Scientist: The target is a tail assembly chaperone from Bacillota, or possibly one domain of it, and the binder is a nanobody.

Target sequence: MSYYPIELDKVRNFKYGMKALSLIEKKFKKPIAEIEAMQTGALSMEEYSVIMWAGLQHEDKDLTPDKVMELIDEHSSLMEATKIMWEALNSVFKTGEETGETKEKNK

Starting nanobody: EVQLVESGGGLVQTGGSLRLSCTASGSSDEKAVGGWYRQVPGTQYELVAGIQQNKRVSYEDSVKGRFTISRDNAKNTLYLQMNSLKPEDTGMYYCAGREDKGSYHSWGQGTQVTVSS

Computed backbone of the complex, before any changes:
């Protein structure tokens, strides 16, 4: 359960470490716990783009939310991407378990 | 694993109404929450209506005043009442959401809505 790969233009991995969570909070301008749509899954496409981008940015700093959605449209599907995204997020929030890399901000 | 099943789609004339239902099936005590999305094939999905745990609702601008989202917790069912339907409402409608505690997220298989002029 430590890998959350998605097939896009190449295989990329979702990772929701502290930097990714910080990026999400900055874009939403509120703490994670106050983002109600993340608790229900009733996210707009713009909100999905931010959350997916934040989880993929660790491997590619040049990505943008718009580019991520373009890659999903071209190589995958929203349904597949959201499935993998939620698996990655749940692994961080559900148990409080470390994913092995949550404390590490390697470049 | 929770599965979501949509129903209530169909062909209707402009000005007509449909009620979509999305029932969560499975053995979980947790209730599905979420919203309704739609897509014309080849276009982007849009969130049509969402409902939060505190029953606060949100709507896409073009459907405000015409569509109503609601939830029946006893039946574990999410509804979308669609009134005053227009041809631009035509699309595949999906429910999607998480259980209250966020253990997993599911999409339904979709139900087609076709509004004839």
């Amino acid at each position: 359960m430590s890998y959350y790969p998605i097939e896009l233009d190449k295989v990329r991995n979702f990772k929701y470490g502290m930097k990714a969570l910080s990026l999400i909070e900055k874009k939403f301008k509120k703490p994670i716990a106050e983002i109600e749509a993340m608790q229900t899954g009733a996210l707009s496409m713009e909100e999905y783009s931010v959350i997916m981008w934040a989880g993929l940015q660790h491997e590619d700093k040049d990505l943008t939310p718009d580019k991520v959605m373009e890659l999903i449209d071209e190589h995958s599907s929203l349904m597949e991407a959201t499935k993998i995204m939620w698996e990655a997020l749940n692994s961080v929030f559900k148990t409080g378990e470390e994913t092995g890399e949550t404390k590490e901000k390697n470049k | 694993e929770v599965q979501l099943v949509e129903s209530g789609g169909g062909l209707v004339q402009t000005g007509g109404s449909l009620r979509l239902s999305c029932t969560a099936s499975g053995s979980s005590d947790e209730k599905a929450v979420g919203g309704w999305y739609r897509q014309v094939p080849g276009t982007q999905y849009e969130l049509v209506a969402g409902i939060q745990q505190n029953k606060r609702v949100s709507y896409e601008d073009s459907v405000k005043g015409r569509f109503t989202i609601s939830r029946d917790n006893a039946k574990n069912t999410l509804y979308l009442q669609m009134n005053s339907l227009k041809p631009e409402d035509t699309g595949m409608y999906y429910c999607a959401g998480r259980e209250d505690k966020g253990s997993y997220h599911s999409w339904g298989q979709g139900t087609q809505v076709t509004v004839s002029s």

Where do they meet?

Colleague: On target helices bearing Glu36, Thr40, Met45, Tyr48, Leu78, Met79, Trp86 and Asn90, and on the target loop from Gly41 to Ser44. The nanobody uses its framework and all three CDR loops. Every structure and binding verdict here is computed, not measured. Numbering runs sequentially along each chain, and residues are the nanobody's unless I assign them to the target.

Scientist: The first round swaps Gln53 to Ser in CDR2 and Arg98 to Tyr in CDR3. How is the favourability of binding affected?

Colleague: It is predicted to go down. Position 53 only grazes target Gln39 and Thr40 either way. Tyr98 keeps arginine's hydrogen bonds to target Thr40 and Asn90, but trades packing against target Gly41 for packing against that asparagine. Neither swap can be blamed alone, and the starting design remains the current lead.

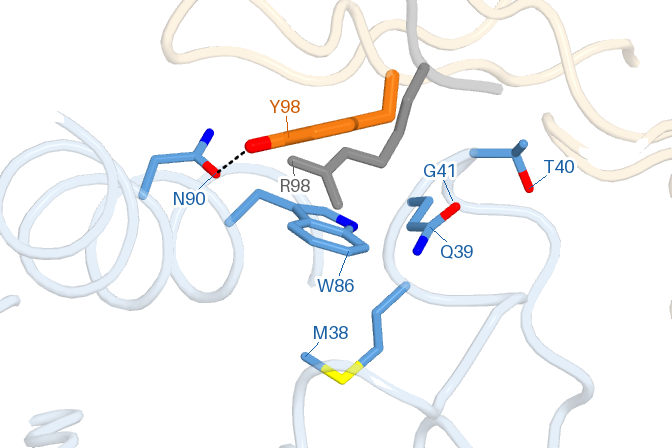
Arg98 to Tyr near target Thr40, Trp86 and Asn90, with the old side chain gray, the new one orange and target residues blue. The close-ups each come from a single predicted structure, whose polar contacts are dashed; a bond that most other predictions lack is treated as absent in the text.

Scientist: Is Arg56 to Tyr, with Gly97 to Asp, an upgrade?

Colleague: No, it's a large predicted downgrade. Arg56 in CDR2 forms a salt bridge with target Glu36, which tyrosine cannot replace, and Gly97 in CDR3 lies close to target Thr40. The variant has no reliable placement, so its contacts are unknown.

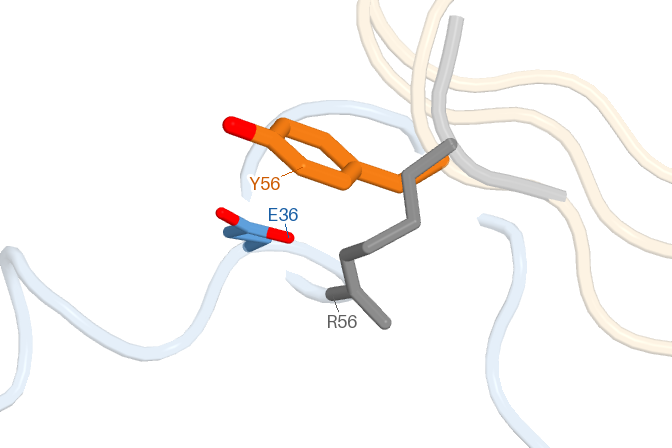
Arg56 to Tyr beside target Glu36, with the variant overlaid on the earlier pose.

Scientist: Does Asn54 to Ser, with Gly102 to Thr, outperform the current lead?

Colleague: Yes, it is predicted to, and both swaps carry forward. In CDR2, Asn54 only brushes target Glu36, whereas Ser54 hydrogen-bonds to it. In CDR3, Thr102 gives up glycine's backbone hydrogen bond to target Asn90. A hydroxyl suits a carboxylate, so serine is a plausible source of the gain, though its effect isn't isolated.

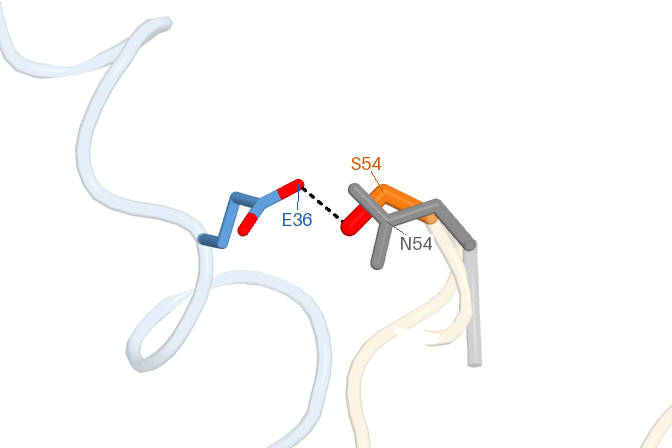
Asn54 to Ser beside target Glu36.

Scientist: True or false: Gln52 to Arg, with Arg56 to Lys, weakens binding.

Colleague: True, as modelled. Arg52 gains a salt bridge to target Glu36 but loses glutamine's hydrogen bond to target Thr40. Lys56 fails to keep the old salt bridge, and Ser54 loses its hydrogen bond. Moving the charge pair seems to cost the surrounding polar network.

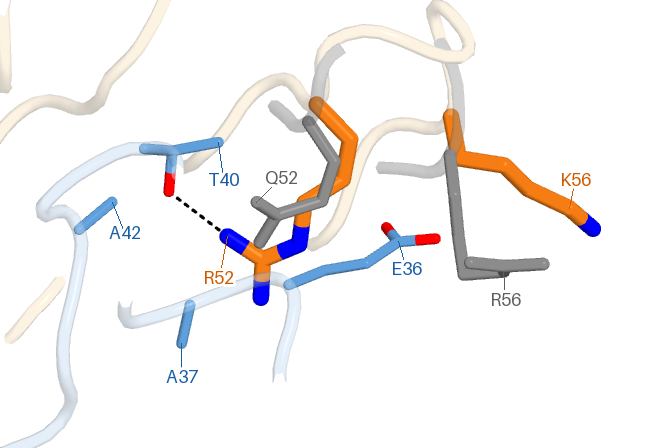
Gln52 to Arg and Arg56 to Lys near target Glu36 and Thr40.

Scientist: With Thr102 to Gly and Ser103 to Arg, would you call the binder stronger or weaker?

Colleague: Much weaker, by prediction. Thr102 has no lasting contact, while Ser103's backbone hydrogen-bonds to target Asn90. The variant can't be placed with confidence. Since earlier designs accommodate Gly102, I suspect the bulky arginine.

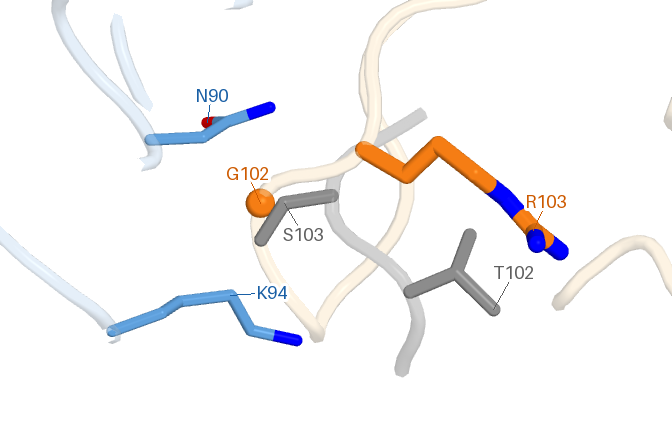
Ser103 to Arg and Thr102 to Gly near target Asn90 and Lys94, overlaid on the earlier pose.

Scientist: What does Gly34 to Glu do to the favourability of binding?

Colleague: It falls sharply in the prediction. Gly34 in CDR1 just reaches target Thr40 and Ala42. No dependable pose emerges for glutamate, but there may be little room for a long, charged side chain where glycine has only a hydrogen.

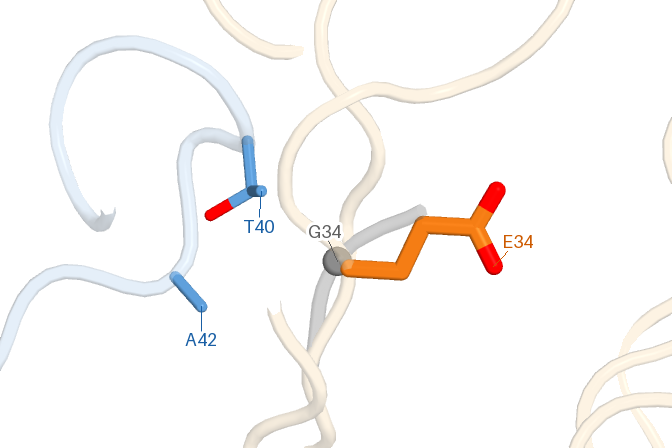
Gly34 to Glu near target Thr40 and Ala42, overlaid on the earlier pose.

Scientist: Is Ser54 to Lys an upgrade?

Colleague: No, it's a computed downgrade. The hydrogen bond to target Glu36 disappears and lysine finds no steady partner, although Gln53 now rests against target Thr40. An opposite charge apparently isn't enough without the geometry to pair up.

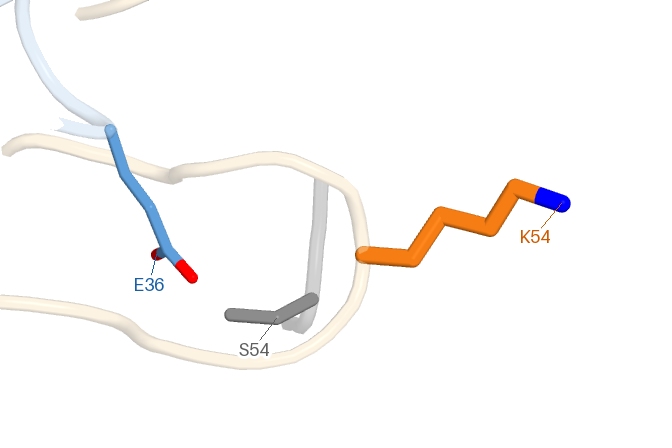
Ser54 to Lys beside target Glu36.

Scientist: Does Gly34 to Leu, with Ser103 to Thr, outperform the current lead?

Colleague: No, it is predicted to underperform badly. Leu34 packs against target Thr40 and Gly41, and Thr103 still bonds to target Asn90, but the nanobody shifts. Despite new CDR3 contacts, framework Tyr37 loses its hydrogen bond to target Gly41, and Gln52 loses its packing. Leucine may be wedging the partners out of register, which fits glutamate's result there.

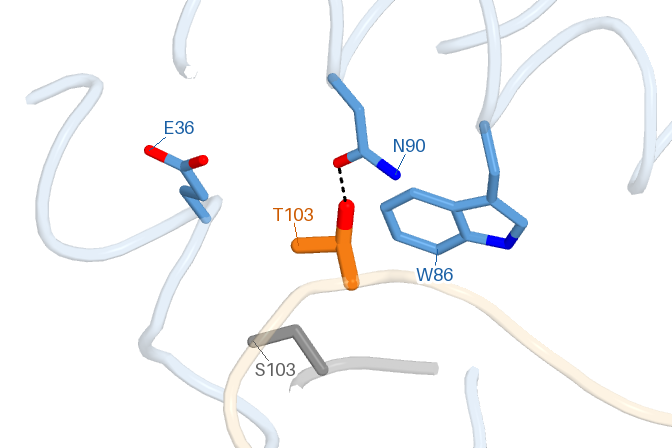
Ser103 to Thr with target Glu36, Trp86 and Asn90, the old binder overlaid on the new pose.

Scientist: True or false: Val33 to Ile, with Thr102 to Asp, weakens binding.

Colleague: True, and the predicted loss is large. Val33 in CDR1 sits against target Thr40, which the larger isoleucine hardly reaches. Position 102 stays out of steady contact. His105 also loses its hydrogen bond to target Tyr48, and Arg98 its packing with target Gly41. Either swap could be responsible.

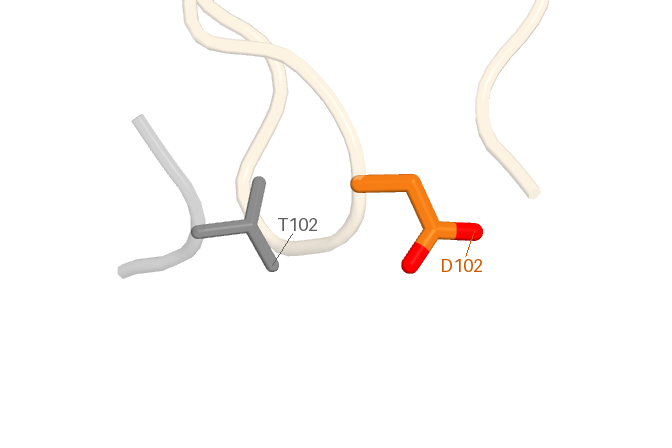
Thr102 to Asp, with the old binder overlaid on the new pose and no target residue close enough to draw.

Scientist: Would Ser103 to Glu give a stronger or weaker binder?

Colleague: Far weaker, as computed. Glutamate keeps the backbone bond to target Asn90 and adds packing and a salt bridge with target Lys94, while Arg98 comes off target Gly41. These contacts don't explain so large a drop, and they show that a new salt bridge guarantees nothing.

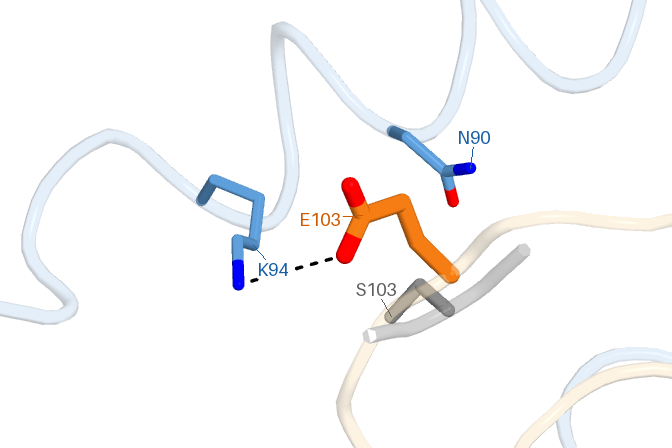
Ser103 to Glu near target Asn90 and Lys94.

Scientist: How does Ser54 to Asp affect the favourability of binding?

Colleague: It is predicted to go down steeply. A hydrogen-bond donor to target Glu36 becomes a negative charge beside it, and Gln52 loses its bond to target Thr40. Repulsion between carboxylates would explain why aspartate fares worse than lysine here.

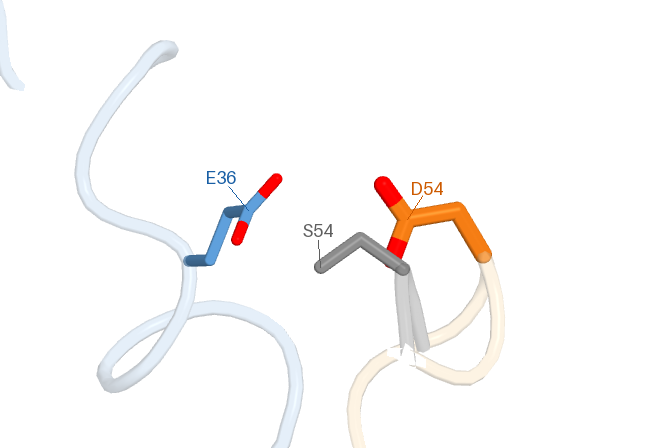
Ser54 to Asp beside target Glu36.

Scientist: Is Ile51 to Ser, with His105 to Trp, an upgrade?

Colleague: No, the prediction is a major downgrade. Ile51 in CDR2 skims target Thr40, while His105 in CDR3 bonds to target Tyr48 and leans on target Trp86. Tryptophan may be too large for that niche, but with two swaps and no trustworthy pose, that is a guess.

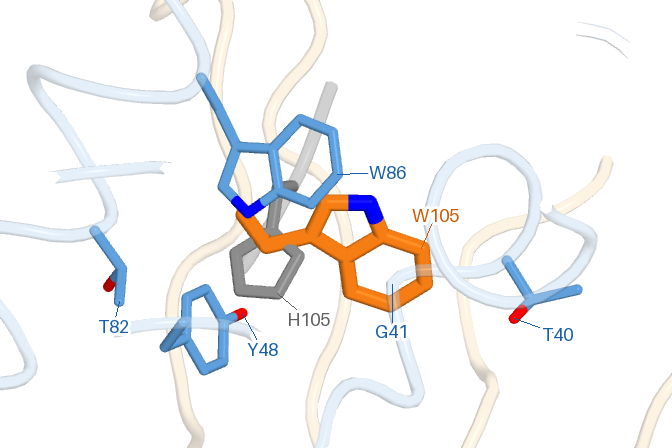
His105 to Trp near target Tyr48, Thr82 and Trp86, overlaid on the earlier pose.

Scientist: Does Gln52 to Lys outperform the current lead?

Colleague: No, its modelled binding is far poorer. Lysine still lies against target Glu36, without a salt bridge, and loses both packing and hydrogen bonding with target Thr40. Arginine loses that bond too, suggesting that glutamine's amide matters more here than positive charge.

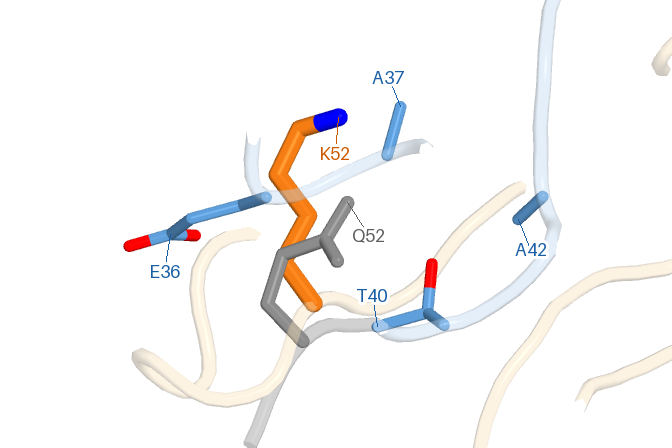
Gln52 to Lys near target Glu36 and Thr40.

Scientist: True or false: Gly97 to Asp, with Tyr104 to Ile, weakens binding.

Colleague: True, by a wide predicted margin. Position 97 still grazes target Thr40, and position 104 in CDR3 loses only a glancing contact with target Asn90, so the contacts explain little. Both rounds containing Asp97 fare very poorly, hinting that its size or charge is unwelcome.

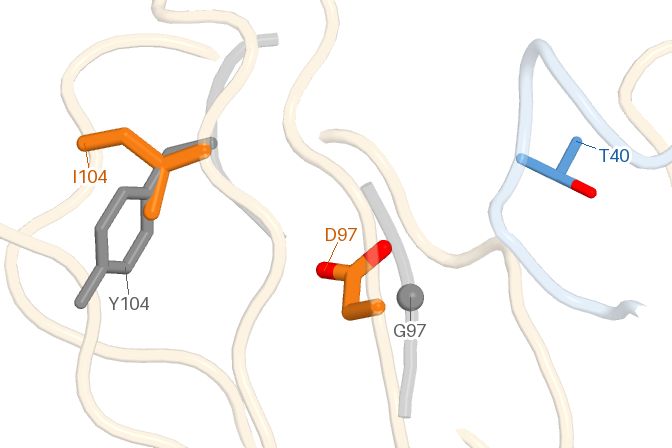
Tyr104 to Ile and Gly97 to Asp, with target Thr40.

Scientist: Would you call the binder stronger or weaker after Tyr104 to Gln?

Colleague: Stronger, by prediction, so it becomes the current lead. Tyrosine brushes target Asn90 and glutamine has no steady partner, so direct contacts don't account for the gain. The ring is evidently dispensable, which adds to my suspicion of Asp97 in the previous round.

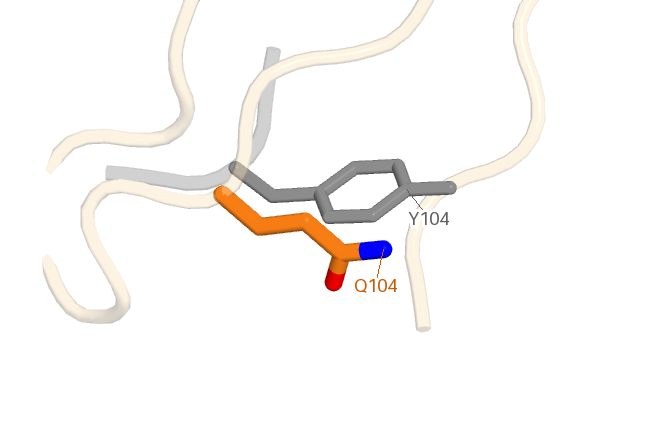
Tyr104 to Gln, with no target residue close enough to draw.

Scientist: How do Gln53 to Ser and Ser103 to Gly affect the favourability of binding?

Colleague: It is expected to go up, and both are kept. Ser53 grazes target Thr40 but no longer target Gln39. Gly103 retains the bond to target Asn90, which needs only backbone. Arg98 moves a hydrogen bond from the backbone of target Met38 to that of target Gln39 and leaves target Gly41, so that packing appears optional. Smaller residues may let the loops settle, but the credit can't be divided.

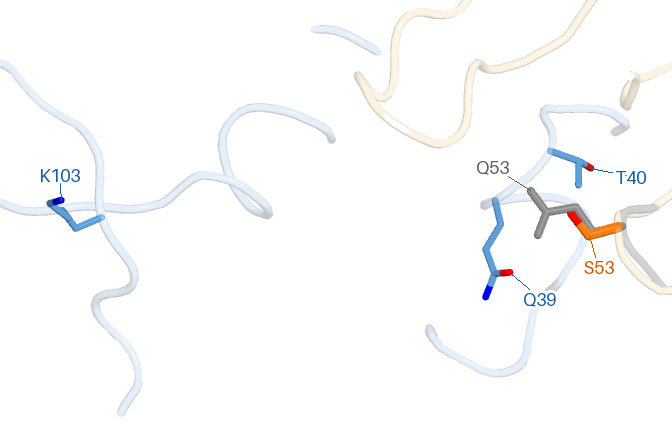
Gln53 to Ser with target Gln39, Thr40 and Lys103.

Scientist: Is Ser54 to Leu, with Gly103 to Asn, an upgrade?

Colleague: No, it's a predicted downgrade. Asn103 keeps the backbone bond to target Asn90, but leucine has no hydroxyl for target Glu36. Gln52 also loses its hold on target Glu36 and Thr40. New hydrogen bonds from Ile51, Gln52 and Arg98 apparently don't compensate.

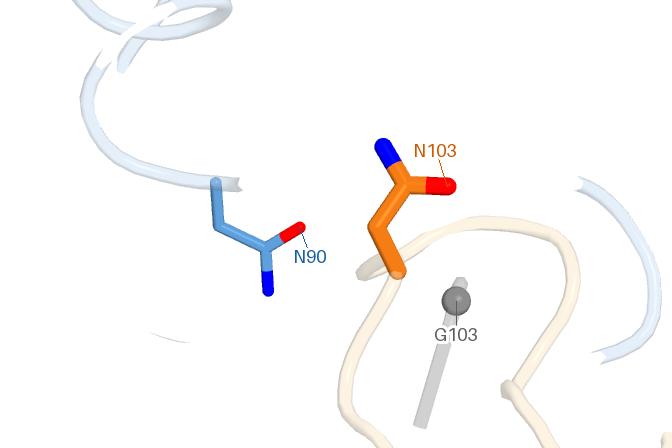
Gly103 to Asn beside target Asn90.

Scientist: Does Arg98 to Tyr, on its own, outperform the current lead?

Colleague: No, it is computed to fall far short. Tyrosine preserves the packing with target Gln39, Thr40 and Trp86, and the backbone pairing with that threonine. It loses the hydrogen bonds to target Asn90 and the target Gln39 backbone. Tyrosine also accompanies a loss in the first round, with the asparagine bond intact, so arginine's overall reach and multiple donors probably matter more than that one bond.

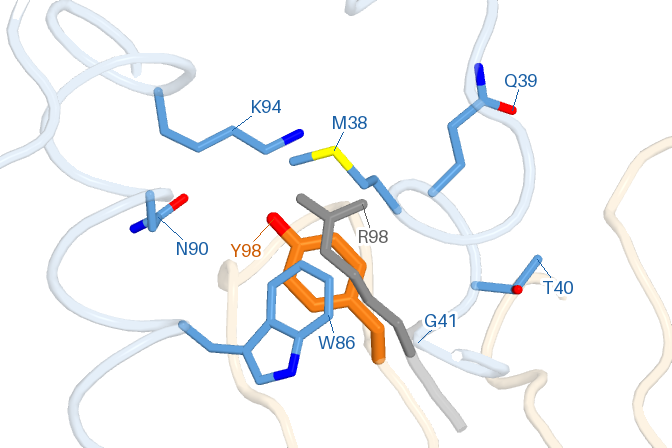
Arg98 to Tyr near target Gln39, Thr40, Trp86 and Asn90.

Scientist: True or false: Ile51 to Trp, with Gly97 to Thr, weakens binding.

Colleague: True, it is predicted to become much weaker. Both positions lose their light touch on target Thr40. Three hydrogen bonds go as well: Tyr37 with target Gly41, Gln44 with target Asp73, and Gln52 with target Thr40. Added bulk at either position may distort the binding face.

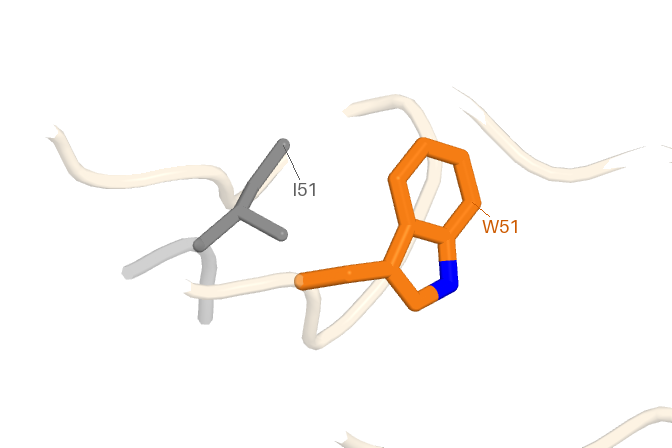
Ile51 to Trp, with no target residue close enough to draw.

Scientist: Which design comes out best overall?

Colleague: The one carrying Gln53 to Ser, Asn54 to Ser, Gly102 to Thr, Ser103 to Gly and Tyr104 to Gln. Its predicted binding is far better than the start's, and its interface is modelled with confidence.

Final sequence: EVQLVESGGGLVQTGGSLRLSCTASGSSDEKAVGGWYRQVPGTQYELVAGIQSSKRVSYEDSVKGRFTISRDNAKNTLYLQMNSLKPEDTGMYYCAGREDKTGQHSWGQGTQVTVSS

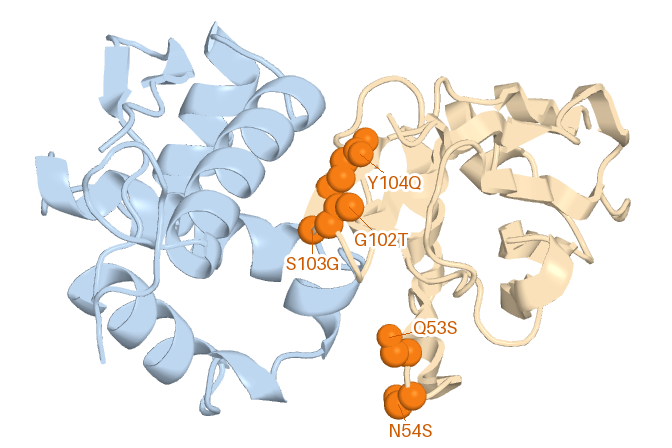
The final complex, with the target pale blue, the binder pale orange and the changed side chains as orange spheres.

Scientist: So what does this target want from a binder?

Colleague: The predictions favour a polar network around target Glu36 and Thr40: an amide at Gln52, a small hydroxyl at Ser54 and a salt bridge from Arg56, with Val33 packed alongside. In CDR3, they favour a long, donor-rich Arg98, His105 between target Tyr48 and Trp86, and a small residue at 103 whose backbone reaches target Asn90. Glutamine is preferred to tyrosine at 104.

The framework supplies aromatic rings, with Tyr37, Tyr45, Tyr94 and Trp107 covering target Met45, Leu78 and Met79, though no swap tests them.

The predictions argue against an acid at 54 or 103, a positive charge at 52 or 54, and tyrosine at 98. They also favour leaving Gly34 and, less certainly, Gly97 without side chains. An added contact is often a poor trade when it disturbs the hydrogen bonds already in place.